A tryptophan sits at one end of a largely helical binding site on Mediator of RNA polymerase II transcription subunit 31, from Fungi incertae sedis. The site runs from there across several other aromatic residues to a stretch rich in glutamate.

Target sequence: MSEAIVPDSSMLSDSATQKTEPLNGMQEDKLAKERFEVELEFVQCLANPWYINFLAQQGYFDQPAFVNYLKYLRYWQKPEYARFVVYPNALAFLDLLQYQSFRDEMKKVEKATWVHEQQYFHWRWPNLQPQEE

Starting design, an 84-residue minibinder: DDDDDDDDDEEEERKRMNIFNLKYTIKRILRIFKYFAPDSEIYTELEELFSGDPDLSLSRRYEILVSASEEVISYLLSYAEDDN

Here is the predicted structure of the unmutated complex.
Amino acid sequence: MSEAIVPDSSMLSDSATQKTEPLNGMQEDKLAKERFEVELEFVQCLANPWYINFLAQQGYFDQPAFVNYLKYLRYWQKPEYARFVVYPNALAFLDLLQYQSFRDEMKKVEKATWVHEQQYFHWRWPNLQPQEE
Amino acid sequence: DDDDDDDDDEEEERKRMNIFNLKYTIKRILRIFKYFAPDSEIYTELEELFSGDPDLSLSRRYEILVSASEEVISYLLSYAEDDN
């Protein structure tokens, strides 16, 4: 399951799984699979700049617990996890989201729109005129 | 070009387009809800949001997205609390 889950210092000396006596190993496996699938879906939501803009506007980047969770999600950048991520932009945005300046800029609808346009037109639309402003 | 120019109309159109550009994000949020709350009222509302019900106002669409994201993020953070 990996070392990407970072416990606090009081529990860092041992793996939590070694000190846990689960009552049902199959239920533990089900929860681990569930967590894997859920976090994979959420990481891929971060490939959408308008959802990042939404999160910024709802104040989630002002919550230290959520910012720490974004740091925790960086385990998807390891090769054994990254192969499941369909859009590599999700991982690139996850890196950018570690910077407060990016989180602050993404509160602006214009910035989110610009980020989306750069990804899209980098690849497909040769004749779009630049937006003034 | 000053024929109408309402920055308000243009911004409202941009917000409307941005919400529609969240369709696949909403689908992913629906899949997350299927793991922890498939029988919830929010799940049903998300299905209506994803289906594009024309009777849903922009304000209502945004409320559903707000409520759903709050629940998903609370759920995600509970995993981290269980670990530490």

All structures and effects described here come from computational prediction, and none from measurement. Each mutant is built on and compared with the reference, the best design up to that point.

## Mutant 1

The annotation predicted for Ile29Ala, Glu70Arg, Ile73Met and Leu77Met is strongly affinity-reducing. In helix 2, Ala29 gives up the packing on target Tyr51. In helix 4, Arg70 hydrogen-bonds to target Gln58, Met73 adds target Leu55, and Met77 moves from target Ala65 and Tyr69 to Tyr60 and Phe66. The binder shifts, and Arg28 and Arg31 lose packing, so the new contacts may come at the expense of the overall fit.

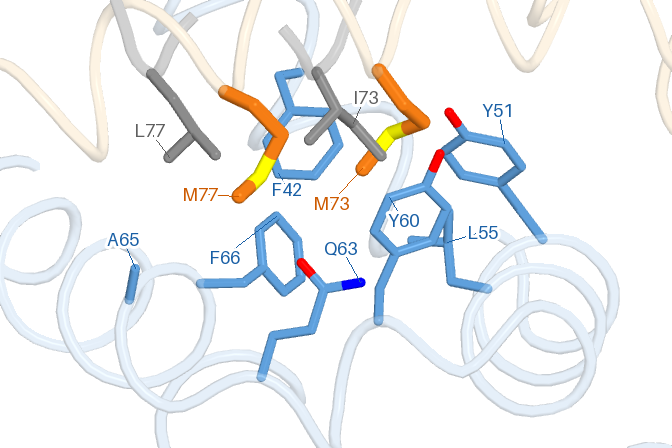
Ile73Met and Leu77Met near target Phe42, Leu55, Tyr60 and Phe66, with old side chains gray, new ones orange and target residues blue. Each close-up shows one of several predicted models, with close polar atoms joined by dashes; the discussion ignores those that don't recur across predictions.

## Mutant 2

After Ile32Leu, Leu65Phe, Tyr79Phe and Asp83Gln, the binder is expected to show a large loss in affinity. Leu32 no longer reaches target Phe42, and neutral Gln83 cannot keep the salt bridge to target Arg35. These losses plausibly outweigh the contact of Phe65 with target Tyr51 and a backbone hydrogen bond from Phe79 to target Arg35.

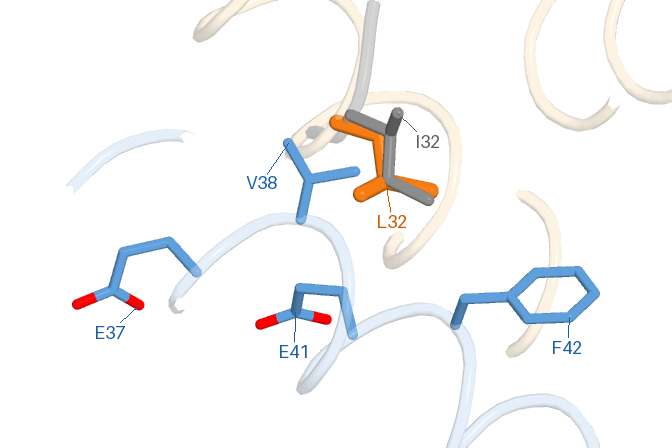
Ile32Leu beside target Val38, Glu41 and Phe42.

## Mutant 3

Introduced together, Asn21Arg, Leu22Asn, Ser69Val and Leu77Ile give an improved predicted affinity. Val69 trades the serine's hydrogen bond to target Tyr51 for packing on target Tyr60 as well as Phe54, and Ile77 adds target Phe66. Positions 21 and 22 lose their hold around target Trp50, but binder Ile19 now packs on that residue and on target Tyr51. Better nonpolar coverage of the rings is a likely explanation, although no replacement is isolated. All four pass into the new reference.

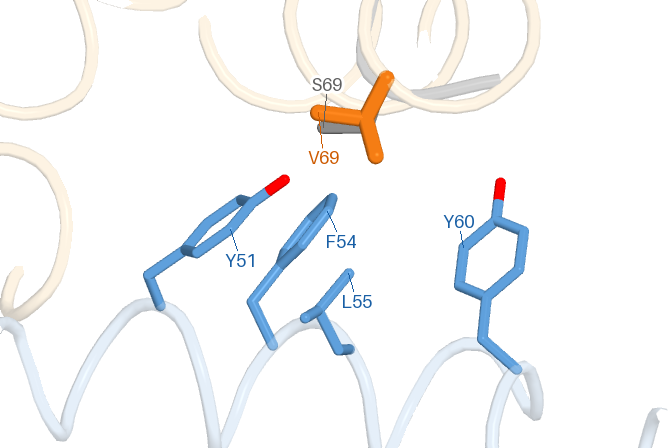
Ser69Val among target Tyr51, Phe54, Leu55 and Tyr60.

## Mutant 4

When Glu45Gln and Tyr75Ala are introduced, the modelled complex is weaker. Position 45, in helix 3, has no stable contact with the target in either form, and Ala75 loses only a marginal one with target Val38. The contacts do not account for the decline.

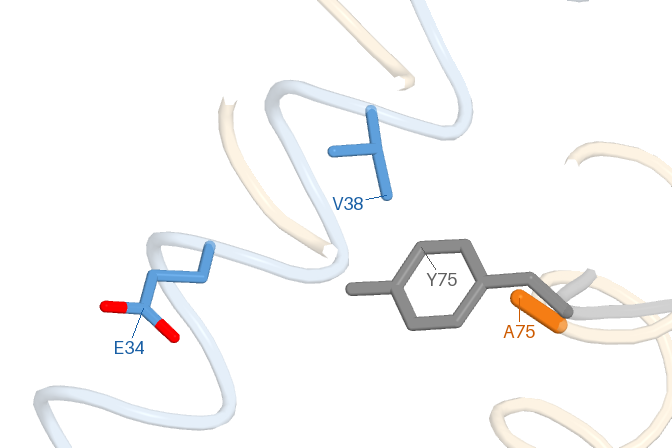
Tyr75Ala near target Glu34 and Val38.

## Mutant 5

For the Tyr35Ile and Leu76Met variant, the interface is predicted to bind about as well as before. Ile35 covers target Glu34, Glu37 and Val38 as the tyrosine does, suggesting that a ring is unnecessary here. Met76 keeps target Phe42 and Tyr69 and adds Val38, while binder Glu70 loses a backbone hydrogen bond to target Tyr60. The reference is retained.

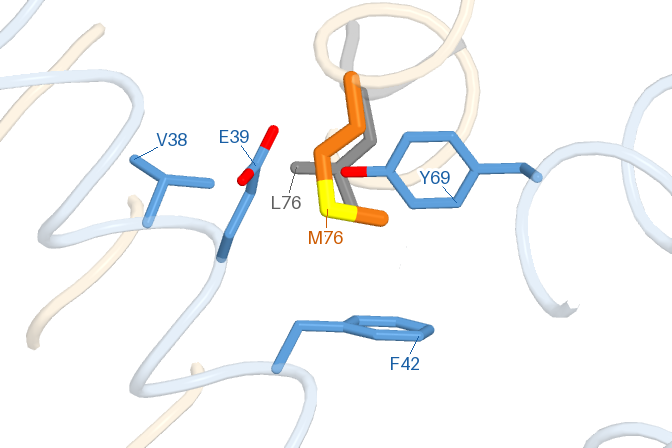
Leu76Met beside target Val38, Phe42 and Tyr69.

## Mutant 6

What Thr25Asp and Tyr35Met do, by prediction, is sharply reduce binding. Thr25 in helix 2 packs on target Cys45 and Tyr51 and hydrogen-bonds to target Asn48, whereas Asp25 only grazes the site. A carboxylate is costly to strip of water and probably suits this partly nonpolar spot poorly. Met35 also loses target Glu34.

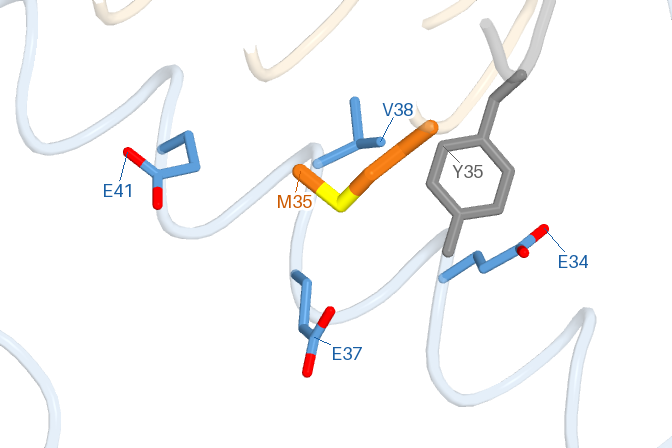
Tyr35Met near target Glu34, Glu37 and Val38, with the old binder superposed on the new pose.

## Mutant 7

Arg31Asn with Ile32Val is annotated as affinity-reducing in the prediction. Asn31 still touches target Glu41 but lacks the charge for a salt bridge, and Val32, one carbon shorter than isoleucine, loses target Phe42. Either change could be responsible.

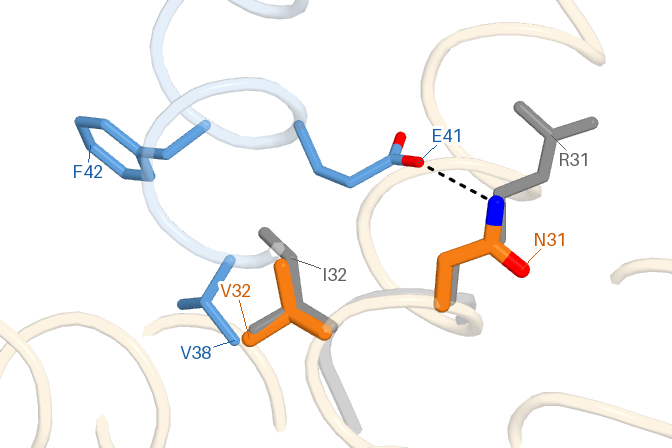
Ile32Val and Arg31Asn facing target Val38, Glu41 and Phe42.

## Mutant 8

After Val69Trp, Ile77Val, Ala80Glu and Asp83Gln, predicted affinity falls far below that of the reference. The binder cannot be placed reliably, so only the old contacts offer clues. Tryptophan may crowd target Phe54 and Tyr60, Val77 offers less surface, and Glu80 brings charge where alanine packs on target Tyr69 and Tyr72. Gln83 removes the charge paired with target Arg35.

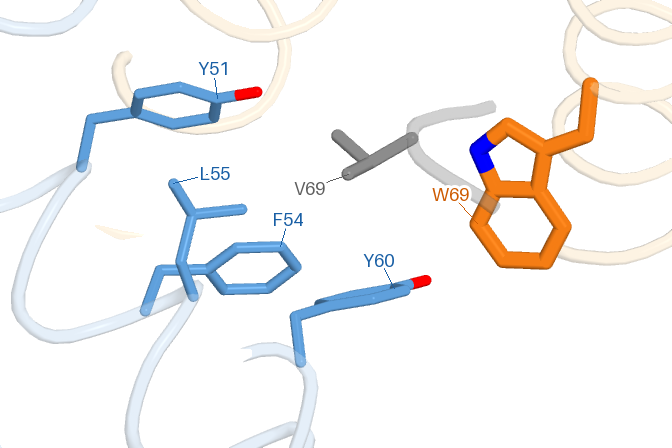
Val69Trp near target Tyr51, Phe54 and Tyr60, with the variant superposed on the earlier pose.

## Mutant 9

Introduced into the binder, Asn18Pro and Tyr35Pro leave the expected affinity severely compromised. Pro18 still packs on target Trp50, but Pro35 loses target Glu34, Glu37 and Val38. The binder shifts, and Ile19 and Thr25 lose packing too. Both positions are helical, and proline, which lacks a backbone amide hydrogen, may distort them.

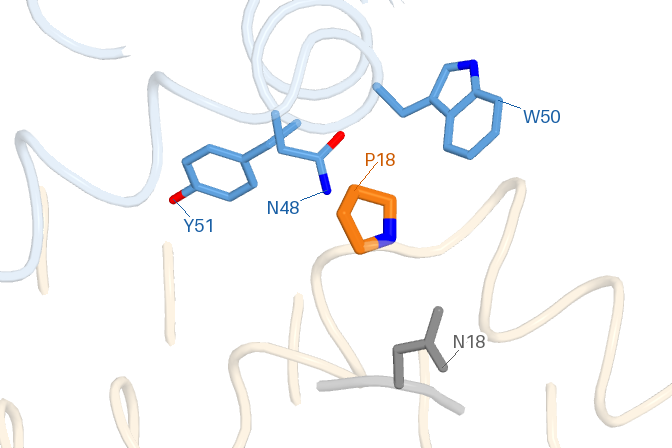
Asn18Pro near target Asn48, Trp50 and Tyr51, with the old binder superposed on the new pose.

## Mutant 10

When Ile19Val, Arg28Phe, Leu76Phe and Ile77Phe are introduced, the complex is predicted to be much weaker. No dependable arrangement emerges. Phe28 cannot reproduce the arginine's salt bridge to target Glu41, and rings at 76 and 77 may be too bulky against target Phe42, Phe66 and Tyr69. Val19 offers less surface to target Trp50 and Tyr51.

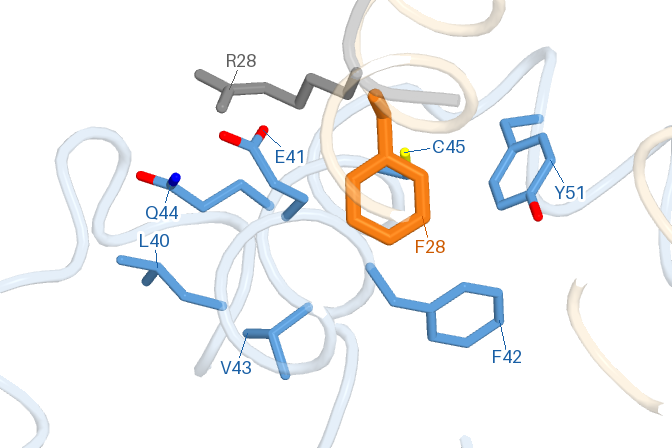
Arg28Phe near target Glu41, Gln44 and Cys45, with the variant superposed on the earlier pose.

## Mutant 11

For the Ile19Leu and Ile73Leu variant, the modelled interface binds worse. Leu19 keeps target Trp50 and Tyr51 and adds Phe54, while Leu73 keeps target Phe42, Tyr60 and Phe66. Binder Glu70 loses its backbone hydrogen bond, but so it does in mutant 5 without a net penalty. The contacts leave this result unexplained.

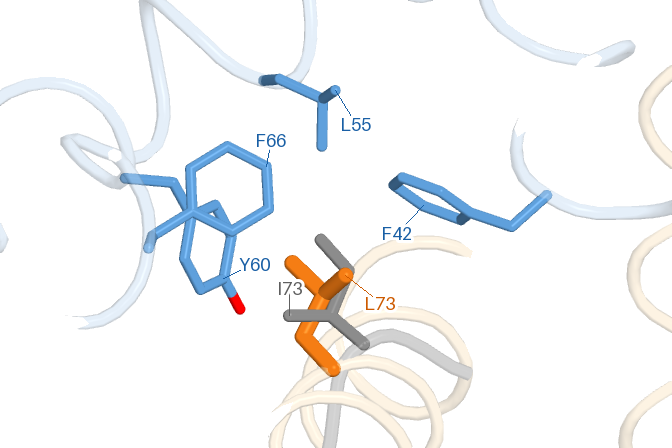
Ile73Leu among target Phe42, Leu55, Tyr60 and Phe66.

## Mutant 12

The computed effect of Asn18Ile, Thr25Asp, Val72Ala and Asp83Asn is to reduce binding greatly. The binder's position is uncertain. The replacements alter a contact with target Trp50, put charge beside target Cys45 and Tyr51, shorten a side chain resting on target Phe42, and neutralize the partner of target Arg35. Their contributions cannot be separated.

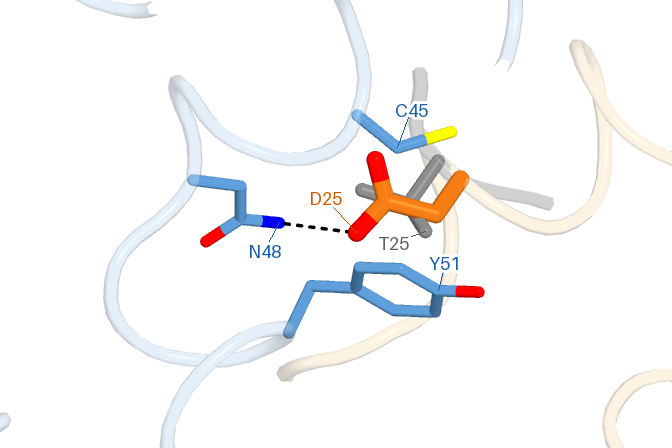
Thr25Asp beside target Cys45, Asn48 and Tyr51.

## Mutant 13

The predicted annotation for Tyr35Ile with Tyr75Leu is affinity-enhancing. Ile35 preserves the tyrosine's contacts, and Leu75, like Tyr75, only brushes target Val38. The gains appear nearby, where binder Tyr79 packs on target Val38 and Glu39 and binder Asp83 hydrogen-bonds to target Tyr72. Removing two rings may let the end of helix 4 settle closer. Since Tyr35Ile brings no gain alongside Leu76Met, the benefit may depend on Leu75 or on the pairing. Both replacements enter the reference.

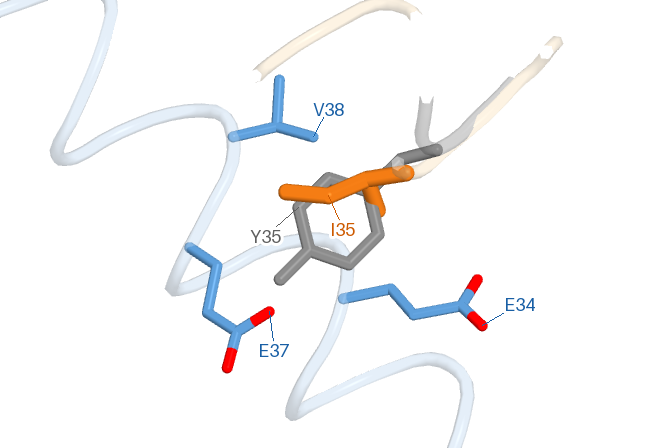
Tyr35Ile against target Glu34, Glu37 and Val38.

## Mutant 14

After Thr25Asn and Leu65Phe, the binder is expected to show rough parity in affinity with the reference, which stays. Asn25 hydrogen-bonds to the backbone of target Cys45 instead of to target Asn48, and keeps its packing on target Tyr51, which Phe65 also reaches. In helix 1, Lys15 leaves target Val109 and Asn18 leaves target Trp50, perhaps offsetting the gains.

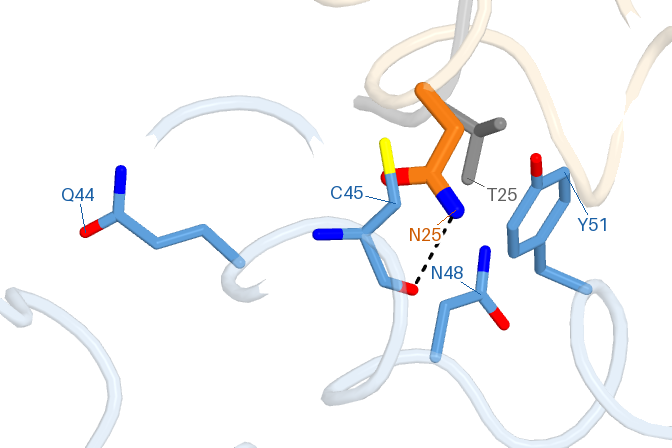
Thr25Asn near target Cys45, Asn48 and Tyr51.

## Mutant 15

Introduced together, Lys15Arg, Arg28Gln, Ile29Phe and Val69Ile lower the predicted affinity. Gln28 forfeits the salt bridge to target Glu41 and the packing on target Gln44. Phe29 packs on target Cys45 and Tyr51, and Ile69 exchanges target Tyr60 for Tyr51, while binder Ile19 slips off target Trp50 and Tyr51, possibly through crowding. Arg15 moves from target Val109 to Gln57.

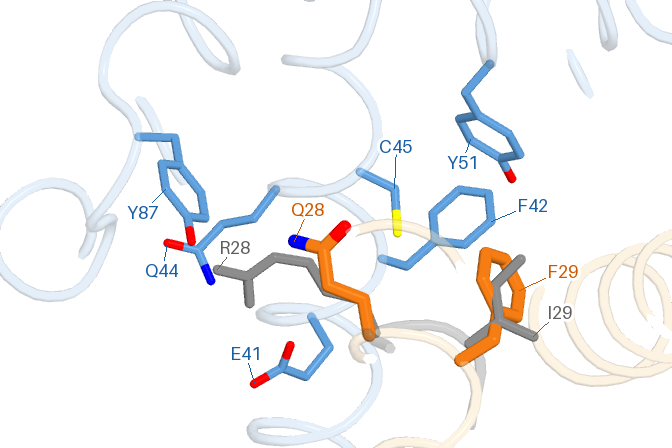
Arg28Gln and Ile29Phe near target Glu41, Gln44, Cys45 and Tyr51.

## Mutant 16

When Ile32Ala and Leu75Ile are introduced, the computed complex is weaker. Ala32 scarcely reaches target Val38 and Glu41 and loses target Phe42, as does binder Val72. Ile75 gives up a marginal contact with target Val38. All three substitutes for Ile32 lose the same phenylalanine, which suggests that isoleucine's shape matters, though each comes with other replacements.

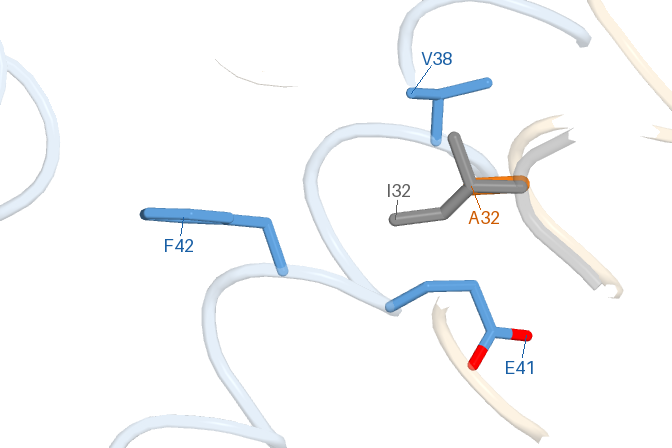
Ile32Ala facing target Val38, Glu41 and Phe42.

## Mutant 17

For the Thr25Asn and Phe36Leu variant, the interface is predicted to bind much as before, and the reference stands. Asn25 again bonds to the backbone of target Cys45, and Leu36 gains target Val38, while Lys15 and Asn18 again lose their contacts. Asparagine resembles aspartate in size, so the contrast with mutants 6 and 12 points tentatively to charge as the difficulty at position 25.

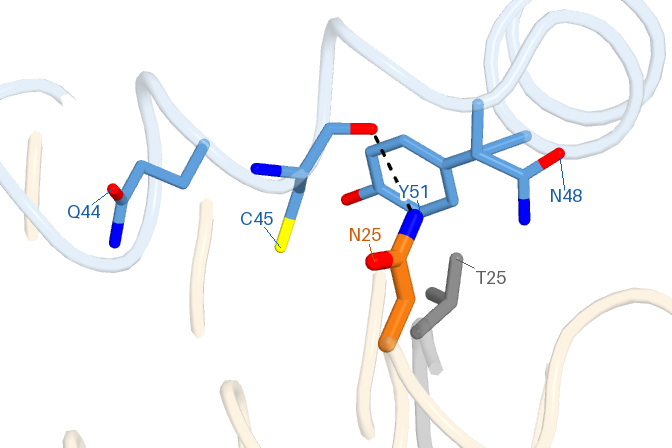
Thr25Asn beside target Gln44, Cys45, Asn48 and Tyr51.

## Final design

The best design overall is mutant 13, which carries Asn21Arg, Leu22Asn, Tyr35Ile, Ser69Val, Tyr75Leu and Leu77Ile. It is predicted to bind better than the starting design, and its interface is modelled with confidence.

Final sequence: DDDDDDDDDEEEERKRMNIFRNKYTIKRILRIFKIFAPDSEIYTELEELFSGDPDLSLSRRYEILVSAVEEVISLLISYAEDDN

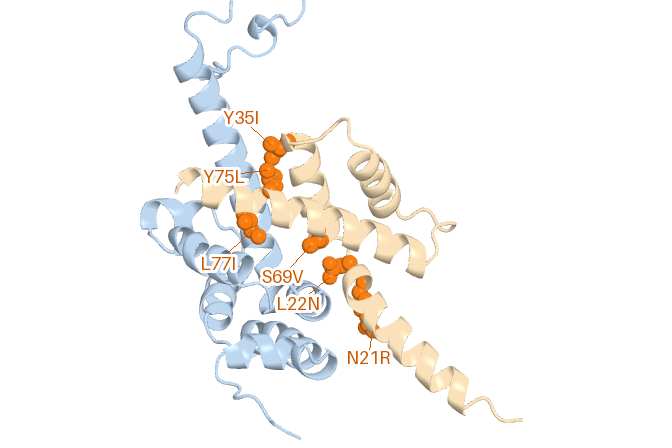
The final complex, with the target pale blue, the binder pale orange and side chains that differ from the start as orange spheres.

The predictions favor a nonpolar core of moderately sized, branched side chains, although every inference rests on combined replacements. Binder Ile32, Val72, Ile73 and Leu76 surround target Phe42, and Val69 and Ile77 extend the cover to target Phe54, Tyr60 and Phe66. Binder Ile19 lies on target Trp50 and Tyr51, while Ile35 and Leu75 together suit the edge near target Val38.

Around this core, the favored design pairs binder Arg28 and Arg31 with target Glu41, and binder Asp83 with target Arg35. Position 25 accommodates a neutral hydrogen-bonding residue, threonine or asparagine. The predictions argue against aspartate there, against neutralizing the salt bridges or replacing Ile32, and against helical prolines or large rings at 69, 76 and 77.